# Shaping a minibinder against Ap4A hydrolase

The target is diadenosine tetraphosphate (Ap4A) hydrolase from Eubacteriales.

Target sequence: MENCFYCEKSDKLNELMVKVIDLAYSDVYLIRNQNFPGRCVVAYKDHKRELFELEKQELIGFTEEVSLVTKVINDMFKADKMNYGIYGDGVPHLHYHIVPKKKDEYCWGAPFSLTGNDNYLEETELQDRAAKIRSEIQKGR

Starting minibinder: SEEERRIVEEGLKKVRHAKSRAADLYDLGHISHEEFERRWSKLKAAHEKLNAGDAAAYAELMRLI

The predicted pose of the binder on its target:
Amino acid sequence: MENCFYCEKSDKLNELMVKVIDLAYSDVYLIRNQNFPGRCVVAYKDHKRELFELEKQELIGFTEEVSLVTKVINDMFKADKMNYGIYGDGVPHLHYHIVPKKKDEYCWGAPFSLTGNDNYLEETELQDRAAKIRSEIQKGR
Amino acid sequence: SEEERRIVEEGLKKVRHAKSRAADLYDLGHISHEEFERRWSKLKAAHEKLNAGDAAAYAELMRLI
Repeated sequence: MENCFYCEKSDKLNELMVKVIDLAYSDVYLIRNQNFPGRCVVAYKDHKRELFELEKQELIGFTEEVSLVTKVINDMFKADKMNYGIYGDGVPHLHYHIVPKKKDEYCWGAPFSLTGNDNYLEETELQDRAAKIRSEIQKGR
Repeated sequence: SEEERRIVEEGLKKVRHAKSRAADLYDLGHISHEEFERRWSKLKAAHEKLNAGDAAAYAELMRLI
């Protein structure tokens, strides 16, 4: 699909996030702006726009993978609560934002924001974080 | 020079943030794909100059953001 970051897997996508792992139903990325430490994107592997476009087995498989990734992130980053969001007003390819939140930190008590509280890690630290997440996901499969 | 190195380092931080912001605006539907590509192309050019150590690209970047 043209003009879709997730379909093209272009340099534009790479400037926003790093690949963590390819799963059966999803591609998992670590967002470069760690405004919430551990924030990931779980994108459906094909260009679908909405959850209702998935057949039953696809929906189950995708949701189970989202749950797996969320559990890993929850434990690694010691979240007080995980938040989830599917938006896509601009890039409509079906993708979850998986957001670990902690009490009294950014956006606690309100919906999370995709912007603000910017935290851009050095490349080596970001890649190390991505590798650790990948390892934990592989253990939980 | 030391001052030029600091300018380049600060410019690299700013250009990465500007790219992320442009992509966020596009993802949120606040700017068109054409406007996003226009901004991205200019930011990419500034980024490449900063990666090459060109401190003058900082001023170019500030005009873009």

All structures and outcomes here come from computation, not from laboratory measurement.

## The end of helix 1 and its neighbor, helix 2

The first mutant changes binder Asp27 to Ala and Glu37 to Ala. Asp27, on helix 1, rests against target Val91 and shares a backbone hydrogen bond with target Gly90. Glu37, on helix 2, forms a salt bridge with target Lys12.

The mutant ranks lower than the starting design, which remains the current lead. It cannot be placed on the target with confidence, so the contacts do not reveal which loss matters.

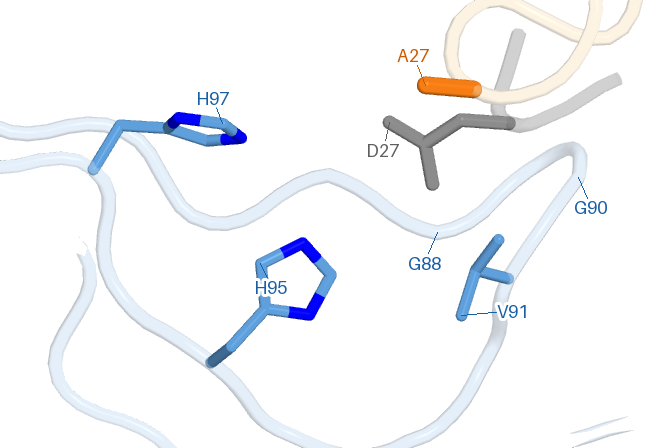
Binder Asp27 to Ala near target Gly90, Val91, His95 and His97, with the old side chain in gray, the new one in orange and target residues in blue. Here and below, any dashes link polar atoms that lie close in one sampled model; the text goes by what most predictions agree on, which may be fewer bonds.

Next, binder Tyr26 to Asp is paired with Asp27 to Asn. Tyr26 lies against target Phe5 and Val91 and hydrogen-bonds to the backbone of target Asn3, while Asp27 meets the target loop at Gly90 and Val91.

Predicted binding is weaker, and neither change is kept. The pose is again uncertain. Trading an aromatic ring for a charge beside nonpolar residues could be costly, but so could neutralizing Asp27.

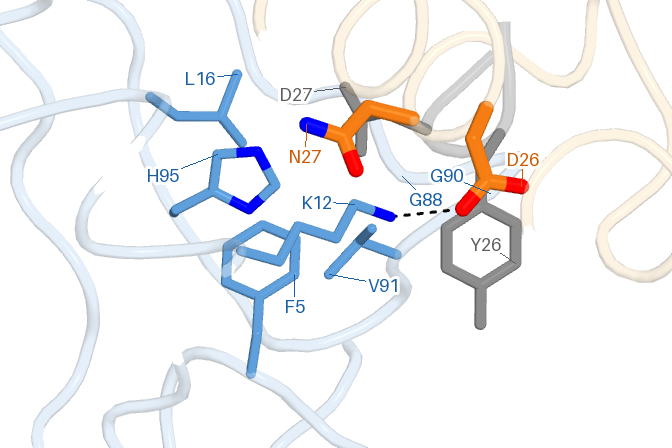
Binder Tyr26 to Asp and Asp27 to Asn, with target Phe5, Gly90, Val91 and His95.

## The middle of helix 1 and its flanks

Binder Ser20 to Phe comes with His33 to Tyr. Ser20, midway along helix 1, hydrogen-bonds to target Tyr120, and His33, on helix 2, does the same with target Asn3.

Predicted affinity rises, and this mutant becomes the current lead. Both hydrogen bonds disappear, although Tyr33 still touches target Asn3. Phe20 now reaches target Leu16, Ile31, Arg32 and Asn33 as well as Tyr120. Burying a broad ring plausibly outweighs the lost polar contacts, though the two changes share the result.

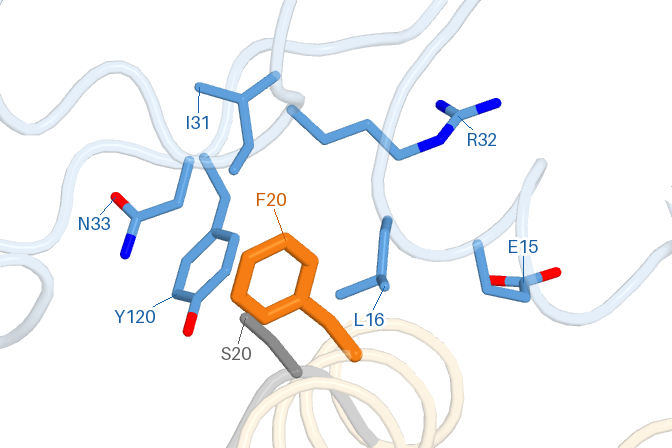
Binder Ser20 to Phe among target Leu16, Ile31, Arg32, Asn33 and Tyr120.

One helical turn along, the change is binder Asp24 to Met. The aspartate only grazes target Leu16 and Thr115.

This mutant ranks far higher and takes over as the current lead. Met24 settles against target Leu114 and Thr115, where a long, flexible, nonpolar chain probably fits better than a short acid that prefers water. Its neighbors adjust too. Binder His17 gains a hydrogen bond to target Asp118, binder Lys19 gains a salt bridge with target Glu15, and Phe20 draws away from target Leu16 and Arg32.

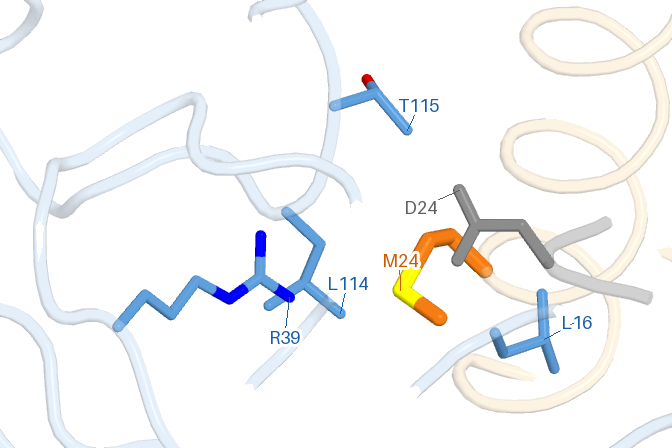
Binder Asp24 to Met beside target Leu16, Arg39, Leu114 and Thr115.

The following mutant combines binder Phe20 to Leu with Met24 to Gln. In the current lead, Phe20 touches target Ile31, Asn33 and Thr115, and Met24 covers target Leu114 and Thr115.

Predicted binding is greatly reduced, so both changes are dropped. The binder shifts on the target, with Leu20 touching target Tyr120 and Gln24 hydrogen-bonding to it. Binder His17 loses its hold on target Asp118 and Tyr120. A new hydrogen bond seems a poor exchange for the fit of the ring and the methionine together.

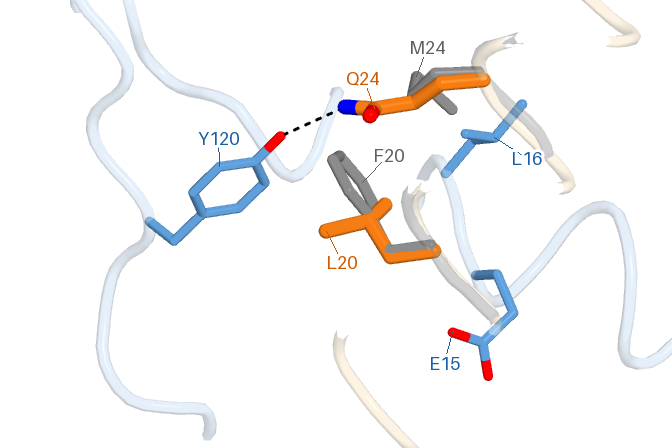
Binder Phe20 to Leu and Met24 to Gln near target Glu15, Leu16 and Tyr120, with the old binder laid onto the new pose.

On the flanks of the interface, binder His17 to Arg joins Tyr33 to Asn. His17, on helix 1, touches target Asp118 and Tyr120 and hydrogen-bonds to the aspartate. Tyr33, in the current lead, hydrogen-bonds to target Asn3.

The pair is predicted to be beneficial and is carried forward. Arg17 forms a salt bridge with target Asp118, while the binder's new Asn33 touches target Asn3 without a hydrogen bond. Charge pairing is a plausible reason, but the arginine's own contribution is not isolated.

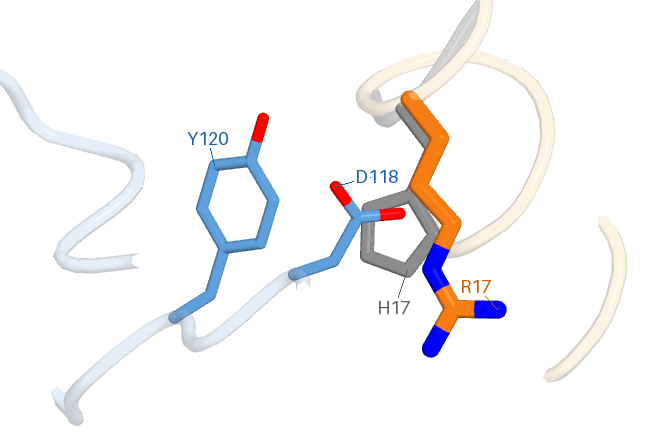
Binder His17 to Arg next to target Asp118 and Tyr120.

Binder Phe20 to Tyr is then combined with Glu37 to Ala. The phenylalanine sits against target Ile31, Asn33 and Thr115, and the glutamate pairs with target Lys12.

Predicted affinity falls sharply, and the current lead stands. Tyr20 touches target Leu16, Ile31 and Asn33 and adds hydrogen bonds to target Arg39 and the Leu114 backbone. Ala37 has no lasting contact. The new bonds may not repay the cost of taking a hydroxyl out of water, or the missing salt bridge may be responsible.

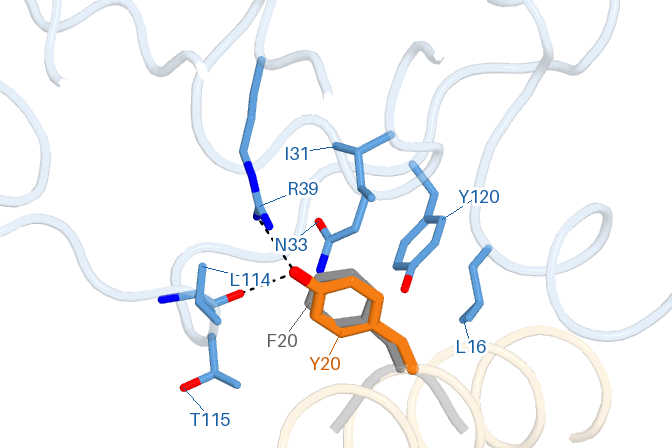
Binder Phe20 to Tyr, with target Ile31, Asn33, Arg39 and Leu114.

Binder Ala23 to Gly removes a methyl group on helix 1 that nestles against target Phe5 and Leu16.

The mutant ranks lower, so alanine stays. Gly23 hardly reaches either residue, and binder Arg17 loses its salt bridge with target Asp118. Binder Arg16 leaves target Tyr120 to pair with Glu15, ending up near the like-charged target Arg32. Glycine probably leaves a small gap and may also loosen the helix.

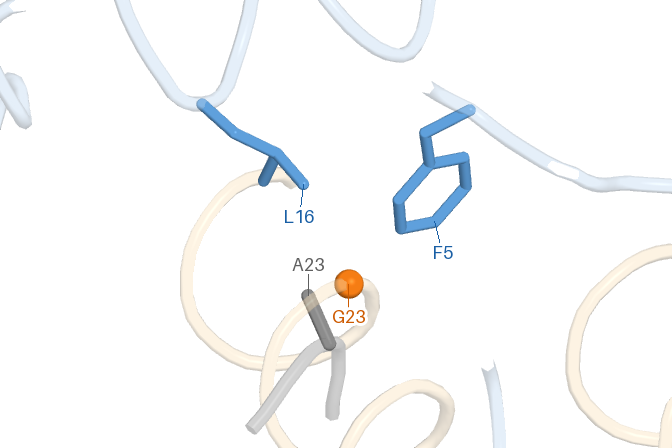
Binder Ala23 to Gly facing target Phe5 and Leu16.

## The rim and outer surface

Four binder changes arrive together: His30 to Gln and Asp54 to Asn in loops, His47 to Lys on helix 2, and Ala56 to Glu on helix 3. His47 brushes target Glu15, and the others make no consistent contact with the target.

Predicted binding is improved, and all four enter the current lead. Lys47 also just brushes Glu15, and the rest remain uninvolved, so direct contacts do not explain the gain. Longer-range attraction or effects on the binder's own fold are possibilities.

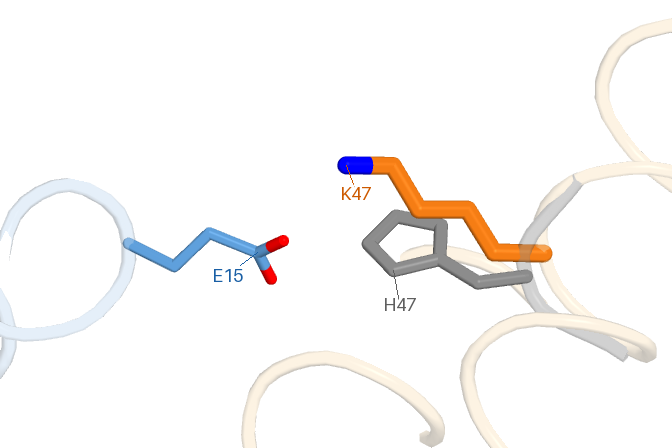
Binder His47 to Lys near target Glu15.

Binder Arg17 to Lys swaps one positive side chain for another at a position that touches target Asp118.

Predicted binding is essentially unchanged, and the current lead keeps arginine. Lys17 makes only glancing contact with target Asp118 and Tyr120. A close fit here therefore seems dispensable, at least while the positive charge remains.

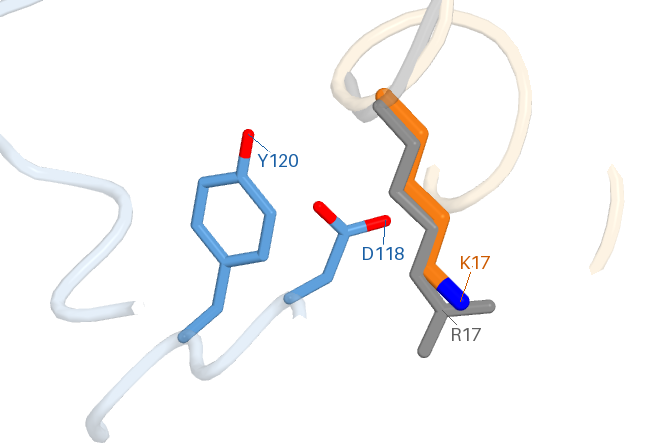
Binder Arg17 to Lys alongside target Asp118 and Tyr120.

## The target-facing side of helix 1

Binder Met24 to Glu is paired with Asp27 to Glu. Met24 lies on target Leu114 and Thr115. In the current lead, Asp27 touches target Val91, hydrogen-bonds to target His95 and His97, and bonds backbone to backbone with target Asp89 and Gly90.

This mutant ranks far lower and is set aside. Glu24 scarcely meets the target, and Glu27 keeps Gly90, Val91 and His95 but loses the bonds to Asp89 and His97. An acid at position 24 again appears to fit poorly, and the longer chain at 27 may disturb the hydrogen-bond geometry.

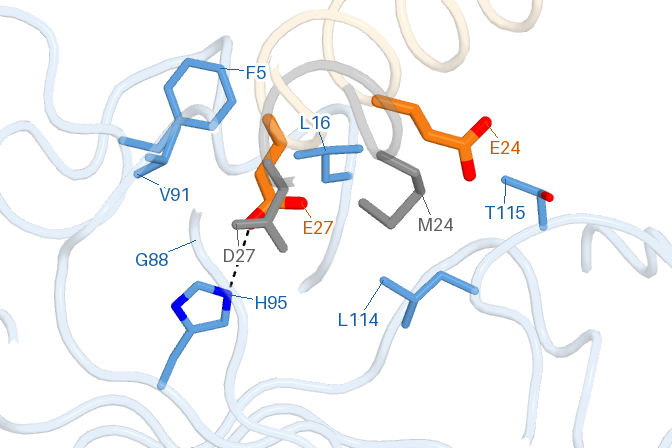
Binder Met24 to Glu and Asp27 to Glu, with target Val91, His95, Leu114 and Thr115.

Binder Phe20 to Ile, made alone, replaces the ring that rests on target Ile31 and Asn33.

The change is predicted to be strongly deleterious and is not kept. Ile20 touches target Leu16, Arg32 and Tyr120 instead, and binder Met24 loses contact with target Thr115. Being hydrophobic is apparently not enough: the length and flat shape of phenylalanine seem to matter.

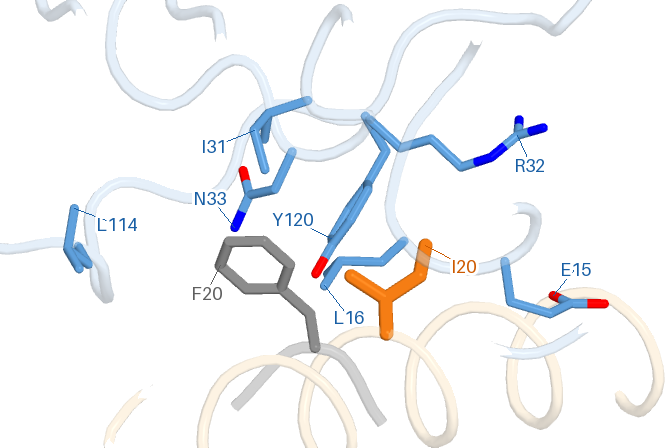
Binder Phe20 to Ile amid target Leu16, Ile31, Arg32, Asn33 and Tyr120.

Another mutant couples binder Phe20 to Ala with Lys47 to Glu. Phe20 contacts target Ile31 and Asn33, while Lys47 is just within reach of target Glu15.

Predicted affinity falls, leaving the current lead in place. Ala20 only skims the target, and Glu47 puts a negative charge close to Glu15. Lost packing and charge repulsion could both contribute.

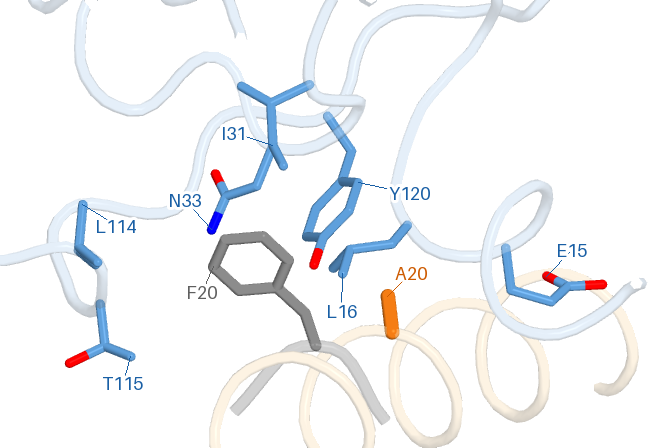
Binder Phe20 to Ala, with target Glu15, Leu16, Ile31, Asn33 and Tyr120.

Binder Phe20 to Ser comes with Asp27 to Val. The ring's partners are target Ile31 and Asn33, and the aspartate engages target His95, His97 and the loop from Asp89 to Val91.

Predicted binding is much weaker, and both changes are discarded. Ser20 touches target Tyr120 and hydrogen-bonds to the backbone of target Glu15. Val27 touches target Phe5 and Val91 and still bonds to the loop through its backbone, but its side chain cannot hydrogen-bond to the histidines. The new contacts probably fail to make up for the loss of the ring and the carboxylate together.

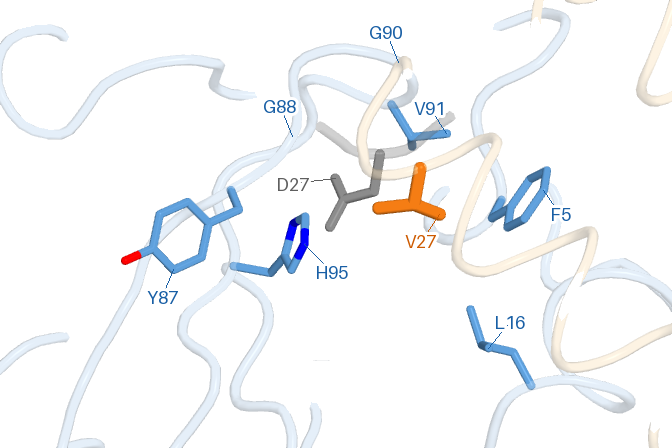
Binder Asp27 to Val near target Phe5, Gly90, Val91 and His95.

Binder Ala23 to Leu enlarges a side chain that, in the current lead, sits against target Leu16.

Predicted affinity falls steeply, and alanine is retained. Leu23 touches target Phe5, Lys12, Glu15 and Leu16, but binder Lys19 loses its salt bridge with target Glu15 and binder Arg17 parts from target Asp118. The extra bulk may wedge the helix out of its preferred seat. Taken with the glycine result, this suggests a space suited to a methyl group.

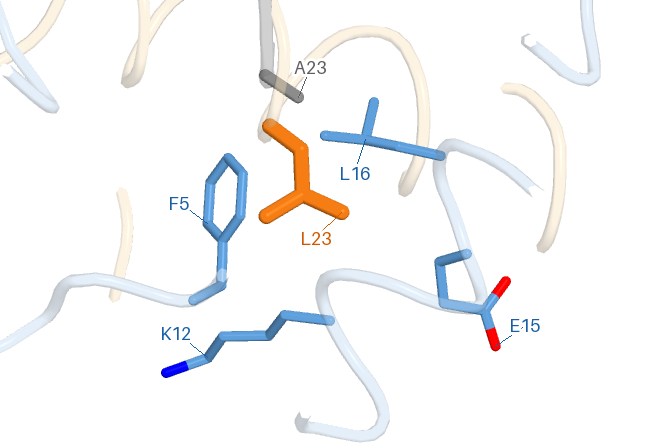
Binder Ala23 to Leu facing target Phe5, Lys12, Glu15 and Leu16.

## The turn after helix 1

Binder Leu28 to Tyr is combined with Gly29 to Ala. Leu28 ends helix 1 against target Tyr87 and Leu114, and Gly29, in the adjoining loop, lightly touches target Asp89 and Gly90.

The mutant ranks far lower and is not adopted. No reliable pose emerges, so any reason is tentative. Tyrosine may be too bulky here, or the turn may need a backbone shape that glycine adopts more easily than alanine.

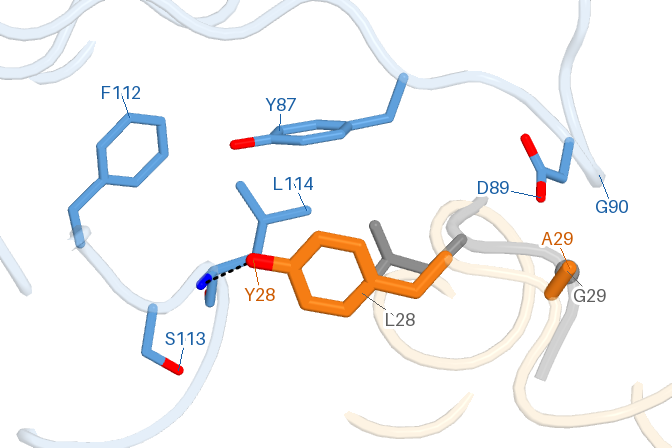
Binder Leu28 to Tyr and Gly29 to Ala beside target Tyr87, Asp89, Gly90 and Leu114.

## The whole interface

The best design overall is the lead that emerged from the four rim and surface changes. Relative to the start, it carries His17 to Arg, Ser20 to Phe, Asp24 to Met, His30 to Gln, His33 to Asn, His47 to Lys, Asp54 to Asn and Ala56 to Glu. It ranks far higher than the starting design, and its interface is predicted with confidence.

Final sequence: SEEERRIVEEGLKKVRRAKFRAAMLYDLGQISNEEFERRWSKLKAAKEKLNAGNAEAYAELMRLI

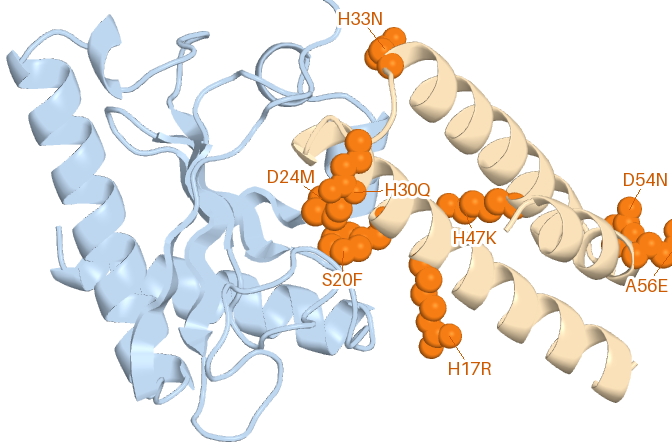
The final complex, with the target in pale blue, the binder in pale orange and side chains that differ from the start as orange spheres.

The predictions favor a closely fitted, nonpolar center on binder helix 1. Single changes give the clearest support to Phe20 against target Ile31 and Asn33, Met24 against target Leu114 and Thr115, and the small Ala23 against target Leu16.

Around that center, the favored design keeps binder Tyr26 on target Phe5 and Val91, binder Asp27 bonded to the target's Gly90 loop, His95 and His97, and binder Leu28 on target Tyr87 and Leu114. The evidence for these comes only from paired changes. On helix 2, the aromatic Phe36 and Trp40 cover the area around target Lys12, though neither was varied. At the rim, opposite charges meet: binder Arg17 (lysine does about as well) by target Asp118, binder Lys19 with target Glu15, and binder Glu37 with target Lys12.

The predictions argue against a smaller or branched side chain at binder position 20, an acid at 24, and either glycine or extra bulk at 23. Every mutant that replaces Asp27 or Glu37 also ranks lower, always alongside another change. Added contacts alone are a poor guide, since several mutants gain hydrogen bonds or packing partners and still lose predicted affinity.